User: The target is a BlaI/MecI/CopY family transcriptional regulator from Bradymonadaceae, possibly one domain of it.
Target sequence: MNADVSHLGELEMTVLEYVWEHGESDVKSAHRAFGEERGITHNTVQSTFKRLWTKKLLSRHKKGHAYIYSQRVDRRELTELLVGELVAETDMHVALEAFVNLADRAGAGTLDALEALIAAKRQASDESQ
Starting nanobody: EVQLVESGGGLVQPGGSLRLSCAASGRNFSVYFMGWFRQAPGQEREFVALISPRGSIIDYSDSAKGRFTISRDNAKNTVYLQMNSLKPEDTGVYFCAAWGLLNPEFYYWGQGTQVTVSS

In silico complex, binder last:
Amino acid sequence: MNADVSHLGELEMTVLEYVWEHGESDVKSAHRAFGEERGITHNTVQSTFKRLWTKKLLSRHKKGHAYIYSQRVDRRELTELLVGELVAETDMHVALEAFVNLADRAGAGTLDALEALIAAKRQASDESQ
Amino acid sequence: EVQLVESGGGLVQPGGSLRLSCAASGRNFSVYFMGWFRQAPGQEREFVALISPRGSIIDYSDSAKGRFTISRDNAKNTVYLQMNSLKPEDTGVYFCAAWGLLNPEFYYWGQGTQVTVSS
């Protein structure tokens, strides 16, 4: 993976997790909550919110003089977006085989957990028929 | 290898409707954001609409909101733009695009389809 194309930076994840925890936030609140202790400027936190909004991971609305940012995806949906794209950059069969091999190597019960997830997904499809 | 092919453009009178289609091939785009952009002569390419892989995120430009509807059929690897109440300022070449979060500044582009709204 090229370092210039990393999917989400550490600060972007920090902002997302903050918004997920609080439901919504303005830049000032987030800067006070984690930016000051990390030595990060208000402007840097602001540009991070804007990047996430540009990526469609946050929504925003104006309240008075400031934007209020809210989540557009939760952690599960973000994970699906990122993993899905990674899988699409290779052959689907190769990607699935790699997931099964990783589950097998991860230890006791991981293959059983994967099988249970597949079964649950198939059950849901049958019931919505 | 990777191709996005637009269709459905044409000449239409003001107030009319068109439905654009974009068929994708060479890759499974069901996990990518897809969208429509347009470009009038001498102007920059501008955003029209986007839709996330599962359709949970849908955005429109101000000029498209209320008149255009984006949708996708992942089984057909296809995205659509239903355009209603067309105006002369909607005239331009409409491009289909696909992108992901891993490389958010890299877009796959189609060749475009011409839409002309004129009396």
Where is the site?

Expert: It centers on the target's helical stretch from Glu77 to Thr90, flanked by Lys55, Lys56, Arg72 and the N-terminal segment. Numbering is sequential along each chain, rather than by an antibody scheme. All structures and binding effects here are computed, not measured, and may be mistaken.

User: What is the net effect on binding of V31L with Y108V?

Expert: A predicted net loss. Binder Val31 in CDR1 rests against target Gly84, while binder Tyr108 has no lasting contact. Leucine may crowd the helix, but the variant has no reliable pose to show it.

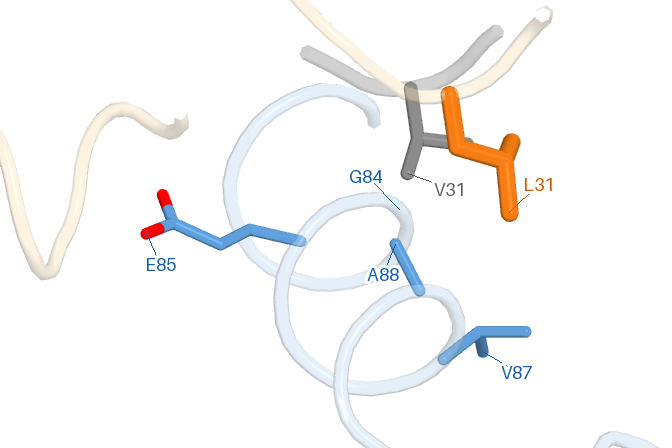
V31L near target Gly84 and Ala88, with the old side chain gray, the new one orange and target residues blue. Here and below, any dashes link polar atoms that lie close in one sampled model; the text counts only contacts that most of the models share.

User: Does the L102F, N103G variant bind more tightly than the starting design?

Expert: No, less tightly, by prediction. In CDR3, Phe102 adds contact with target Ser6, His7 and Leu82, and Gly103 trades packing against target Val5 for a backbone hydrogen bond to Ser6. However, CDR2 loses its hydrogen bond to target Glu77 and salt bridge to Lys56, which may outweigh those gains.

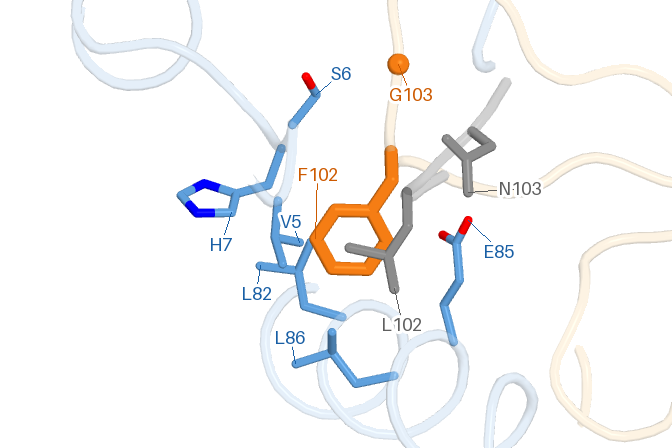
L102F and N103G near target Val5, Ser6 and Glu85.

User: Do R27L, R54K, D59Y and N103D leave binding better or worse?

Expert: Far worse in the prediction, with no dependable pose. Binder Arg27 pairs with target Glu89, and binder Asp59 with target Lys56 and Arg72. Removing both charges plausibly hurts, though the accompanying changes prevent assigning blame.

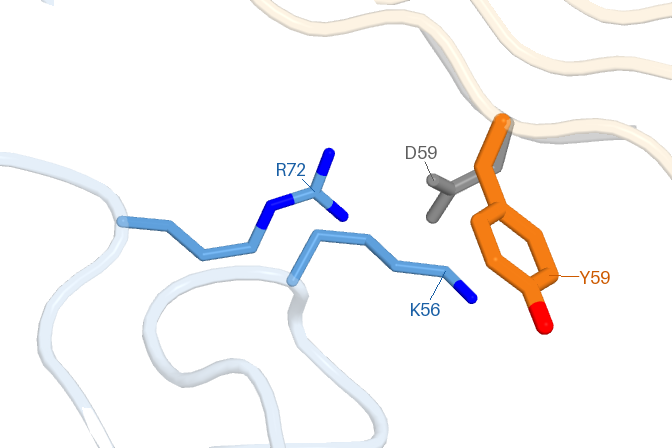
D59Y laid onto the earlier pose, beside target Lys56 and Arg72.

User: How would you classify the effect of R27Y, Y32R, I58T and D59E?

Expert: Predicted binding is greatly decreased. The variant gives up binder Arg27's salt bridge and Tyr32, which lies against target Glu85 and hydrogen-bonds to Glu89. No trustworthy pose emerges to explain more.

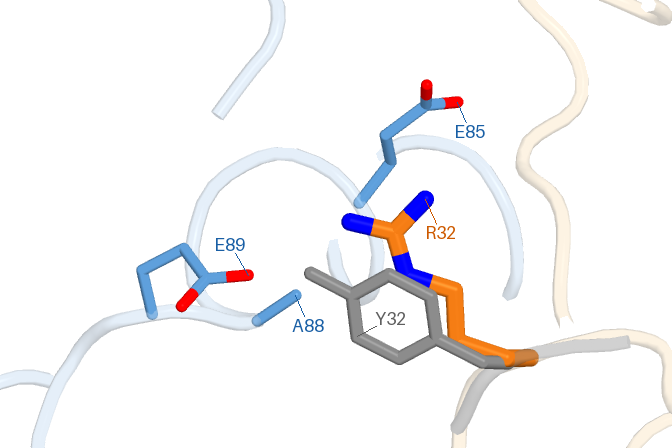
Y32R near target Glu85, Ala88 and Glu89.

User: What is the net effect of Y32R with D59S?

Expert: A large predicted loss, with no settled pose. Arginine might seem suited to the target's glutamates, but it removes the binder's Tyr32 ring, while serine cannot keep Asp59's salt bridges. Either could be responsible.

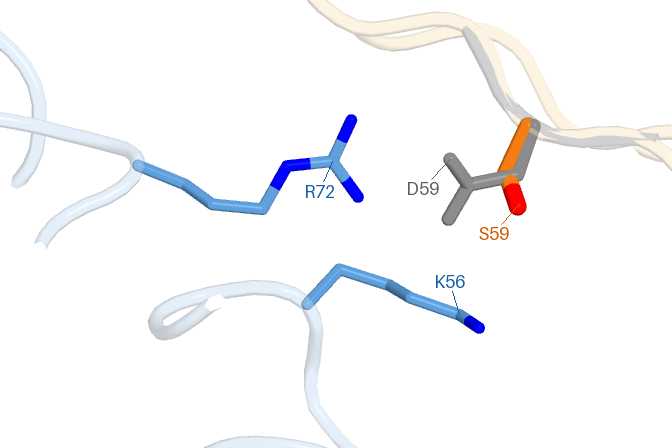
D59S laid onto the earlier pose, beside target Lys56 and Arg72.

User: Does S56R with G100R bind more tightly?

Expert: No, it is expected to bind far less tightly. Binder Ser56 hydrogen-bonds to target Glu77, and binder Gly100 grazes target Glu85. Arginines look complementary to both, yet no reliable pose forms, so the contacts leave this unexplained.

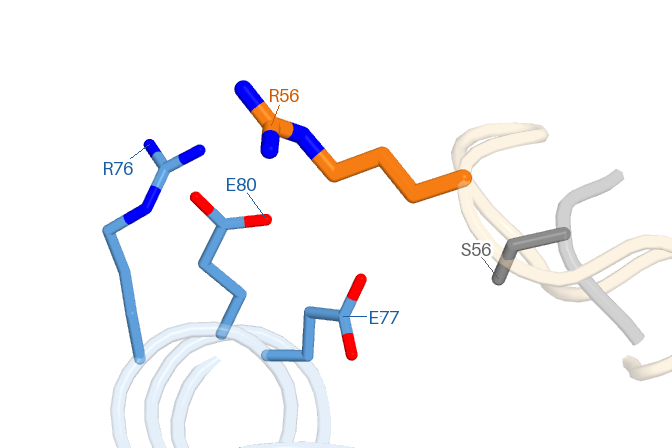
S56R near target Arg76, Glu77 and Glu80.

User: Is binding better or worse with F33Y, P53A, L102M and N103G?

Expert: Much worse, as modelled. Binder Pro53, Leu102 and Asn103 lie against target Leu81, Leu86 and Val5, respectively. Disturbing them together may loosen both CDR2 and CDR3, but the variant's placement is too uncertain to tell.

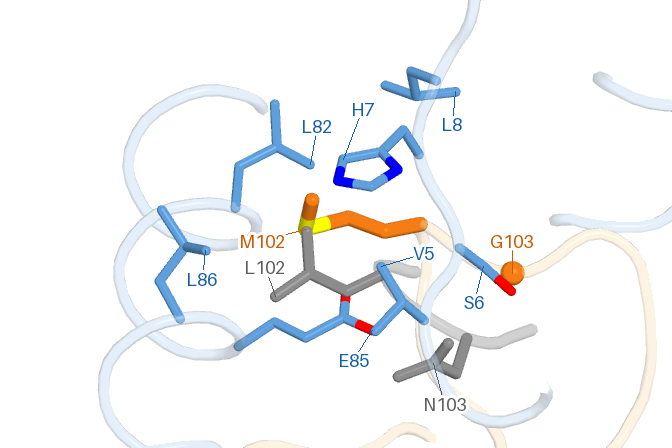
L102M and N103G near target Val5, Glu85 and Leu86.

User: How do you classify N28E, Y32I, L50F and I58V?

Expert: Computed binding is sharply decreased, without a credible pose. Isoleucine cannot reproduce binder Tyr32's hydrogen bond to target Glu89, and Glu28 adds negative charge near an acidic helix. Both are only possible causes.

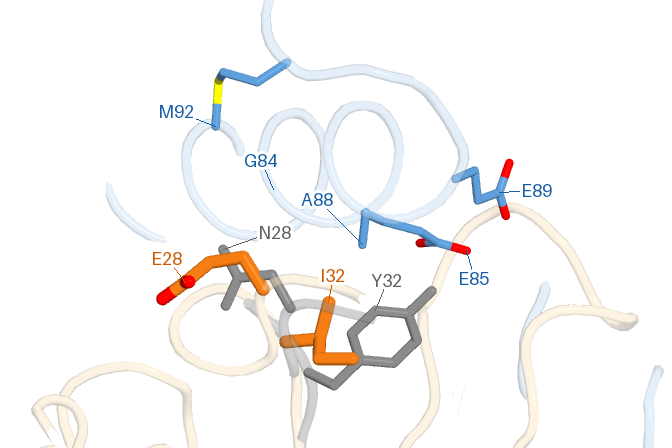
Y32I and N28E near target Glu85, Ala88 and Glu89.

User: What is the net effect of R54S with N103S?

Expert: A net loss is predicted. Binder Ser54 no longer reaches target Glu80, Arg54's salt-bridge partner, and Ser103 leaves target Val5. The binder's hydrogen bond to target Glu77 also disappears, so the starting design remains the current lead.

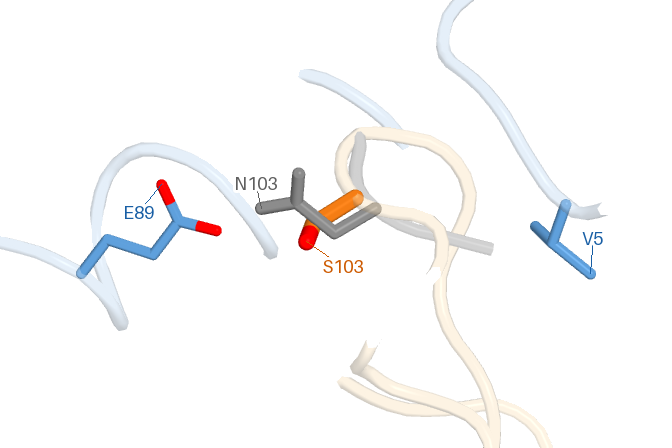
N103S near target Val5 and Glu89.

User: Does L101F with F106K bind more tightly?

Expert: Yes, more tightly in the prediction, and it becomes the current lead. Binder Phe101 keeps leucine's contacts with target Leu81, Leu82 and Glu85 and also reaches Leu57 and Leu78. The ring probably fills this hydrophobic pocket better. Binder position 106 makes no stable contact either way, though an indirect contribution is possible.

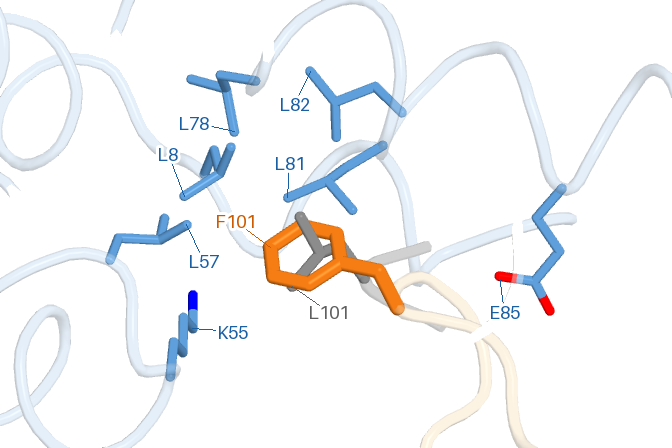
L101F among target Leu57, Leu78, Leu81 and Leu82.

User: Do R54N and G100R leave binding better or worse than the current lead?

Expert: Better, by prediction, and both are carried forward. Binder Asn54 hydrogen-bonds to target Glu80, giving up a salt bridge but removing a positive charge near target Arg76. Binder Arg100 forms salt bridges with target Glu85 and Glu89, and the pose shifts. G100R also appears in an earlier losing variant, so its value seems to depend on its surroundings.

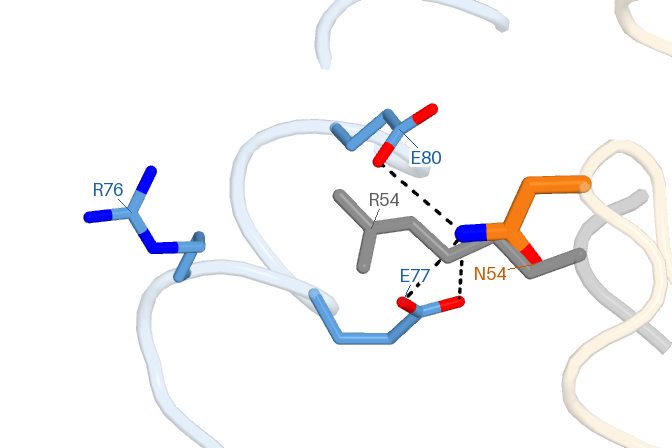
R54N near target Arg76, Glu77 and Glu80.

User: How would you classify V31G, F101L, N103D and K106Y?

Expert: Predicted binding is strongly decreased. Binder Gly31 loses valine's packing against target Gly84, Val87 and Ala88, and Leu101 loses target Leu78 and Leu82. Binder positions 103 and 106 contribute little contact, so thinner hydrophobic packing is the likely cost.

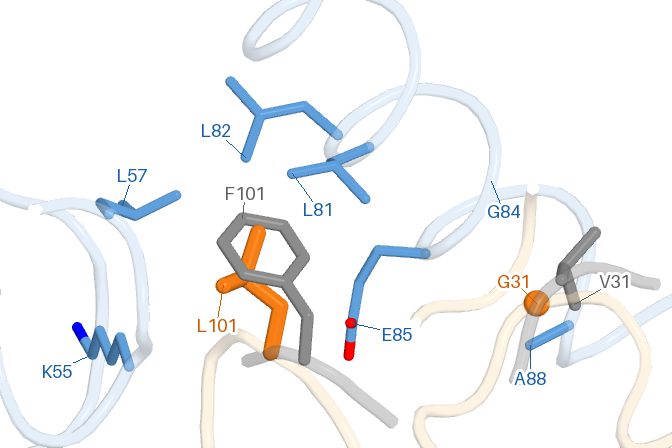
F101L and V31G near target Leu57, Leu82 and Gly84.

User: What is the net effect of N28G, S56R, L102Q and Y107K?

Expert: A predicted net gain, making this the current lead. Binder Arg56 pairs with target Glu77 and Glu80. Binder Gln102 replaces leucine's packing with hydrogen bonds to target Lys55 and the backbone of Asp4 and His7. These plausibly outweigh binder Asn28's lost hold on target Val87, while binder Lys107 stays clear of the interface. Arg56 may be easier to accommodate now that neighboring Arg54 is gone.

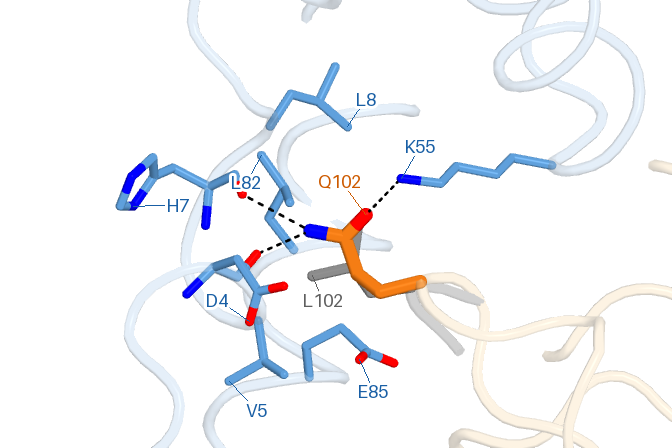
L102Q near target Asp4, His7 and Lys55.

User: Does the L50N, R56F, F101W, P104K variant bind more tightly?

Expert: No, far less tightly in the model, and no dependable pose remains. Binder Arg56's salt bridges go, tryptophan may overfill Phe101's pocket, and lysine replaces a proline resting against target Thr54 and the positive Lys55. These possibilities cannot be separated.

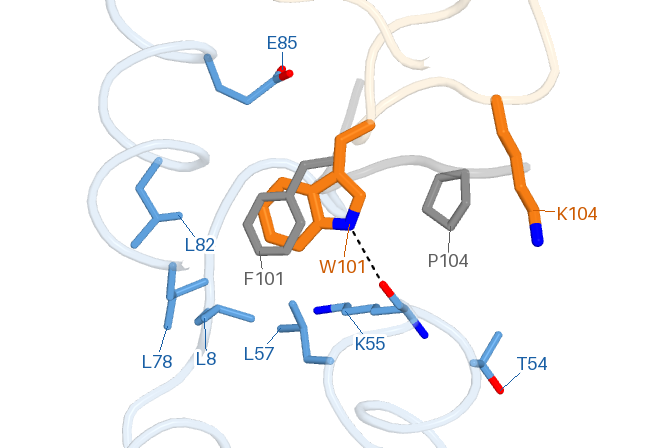
F101W and P104K near target Thr54, Lys55 and Leu57.

User: Is binding better or worse with V31N, R56G, F101L and Q102F?

Expert: It is predicted to be far worse. Binder Gly56 abandons target Glu77 and Glu80, and Leu101 loses the target's pocket leucines. Binder Phe102 spreads over the target's N-terminal segment but cannot make glutamine's side-chain hydrogen bonds. That packing, and binder Asn31's added contact with target Ala88, apparently fail to compensate.

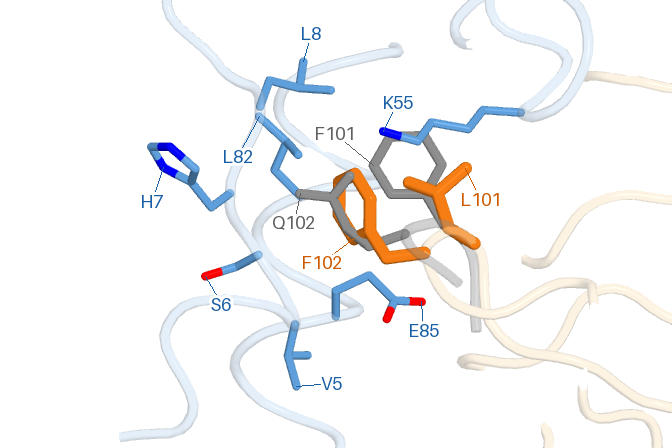
Q102F and F101L near target His7, Leu8 and Lys55.

User: How do you classify N54L with F101L?

Expert: Expected binding is decreased. Binder Leu54 gains packing against target Glu80 and Leu81, but Leu101 loses target Leu8, Leu81 and Leu82. Every return to leucine at 101 accompanies a loss, which suggests the ring matters, although it is never changed alone.

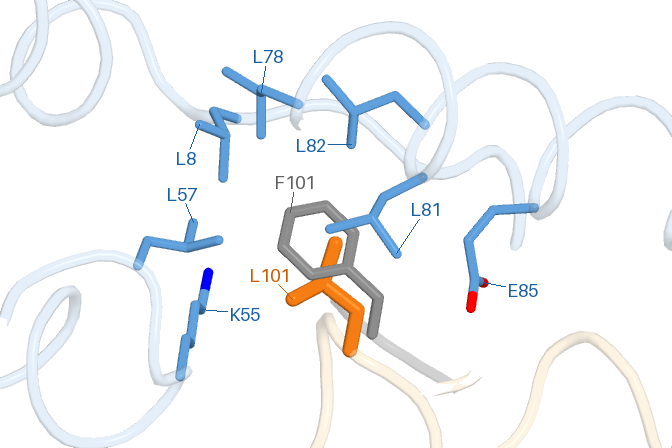
F101L near target Leu8, Leu81 and Leu82.

User: What is the net effect of V31T, F33W, L50F and I58Y?

Expert: A computed net loss. Binder Thr31 moves from target Gly84 to Ala88, while Trp33 and Phe50 add contact with target Leu81 and Arg72, respectively. However, binder Tyr58 loses the backbone hydrogen bond to target Arg72, and salt bridges to target Glu77 and Lys56 disappear. The added bulk may displace CDR2.

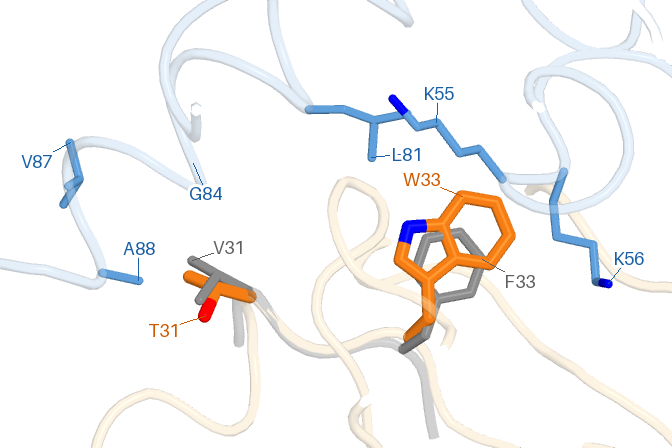
F33W and V31T near target Lys56, Leu81 and Ala88.

User: Does P53W with D59E bind more tightly?

Expert: No, the prediction is less tightly. Binder Glu59 keeps the salt bridges to target Lys56 and Arg72, and Trp53 adds contact with target Val73. Yet binder Arg56 loses target Glu80, and binder Ile58 loses its backbone bond to target Arg72. Again, larger side chains may be nudging CDR2 out of place.

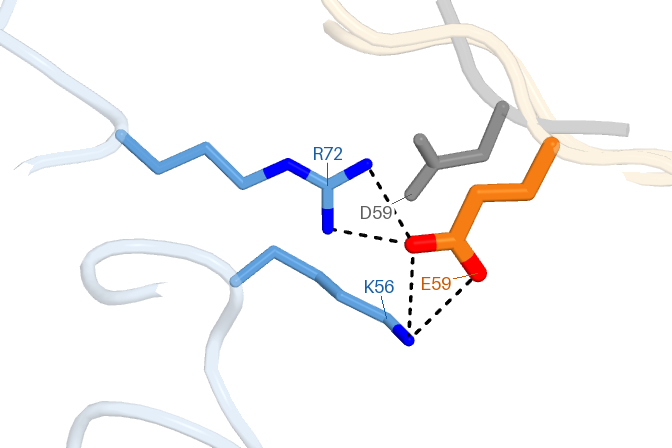
D59E beside target Lys56 and Arg72.

User: Which design comes out best overall?

Expert: The one carrying N28G, R54N, S56R, G100R, L101F, L102Q, F106K and Y107K. It is predicted to bind far better than the start, with a confidently modelled interface.
Final sequence: EVQLVESGGGLVQPGGSLRLSCAASGRGFSVYFMGWFRQAPGQEREFVALISPNGRIIDYSDSAKGRFTISRDNAKNTVYLQMNSLKPEDTGVYFCAAWRFQNPEKKYWGQGTQVTVSS

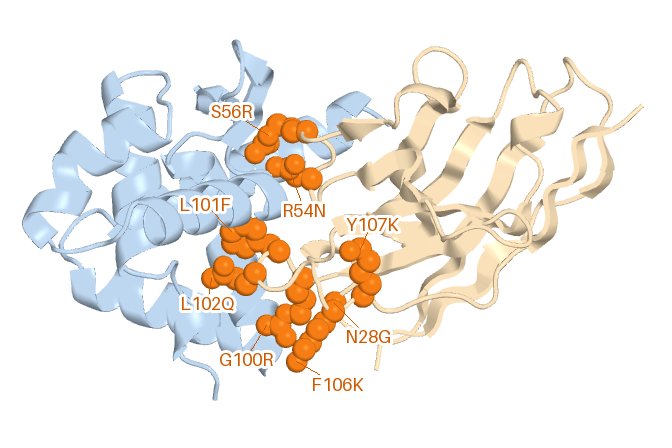
The final complex, with the target pale blue, the binder pale orange and side chains that differ from the start as orange spheres.

User: What does this target want from a binder?

Expert: The predictions favor a hydrophobic anchor surrounded by matched charges. Binder Phe101 sits among target Leu8, Leu57, Leu81 and Leu82. Binder Arg100 meets target Glu85 and Glu89, Arg56 meets Glu77 and Glu80, and Asp59 meets the positive Lys56 and Arg72. Binder Gln102 supplies hydrogen bonds to the target's N-terminal backbone and Lys55, while the compact Val31, Pro53 and Pro104 provide close packing.

The predictions disfavor shrinking the binder's anchor, removing those charges, adding bulk at 33, 50, 53 or 58, and adding Arg56 and Arg100 together to the otherwise unchanged start. Because the changes come in groups, each individual preference is an inference.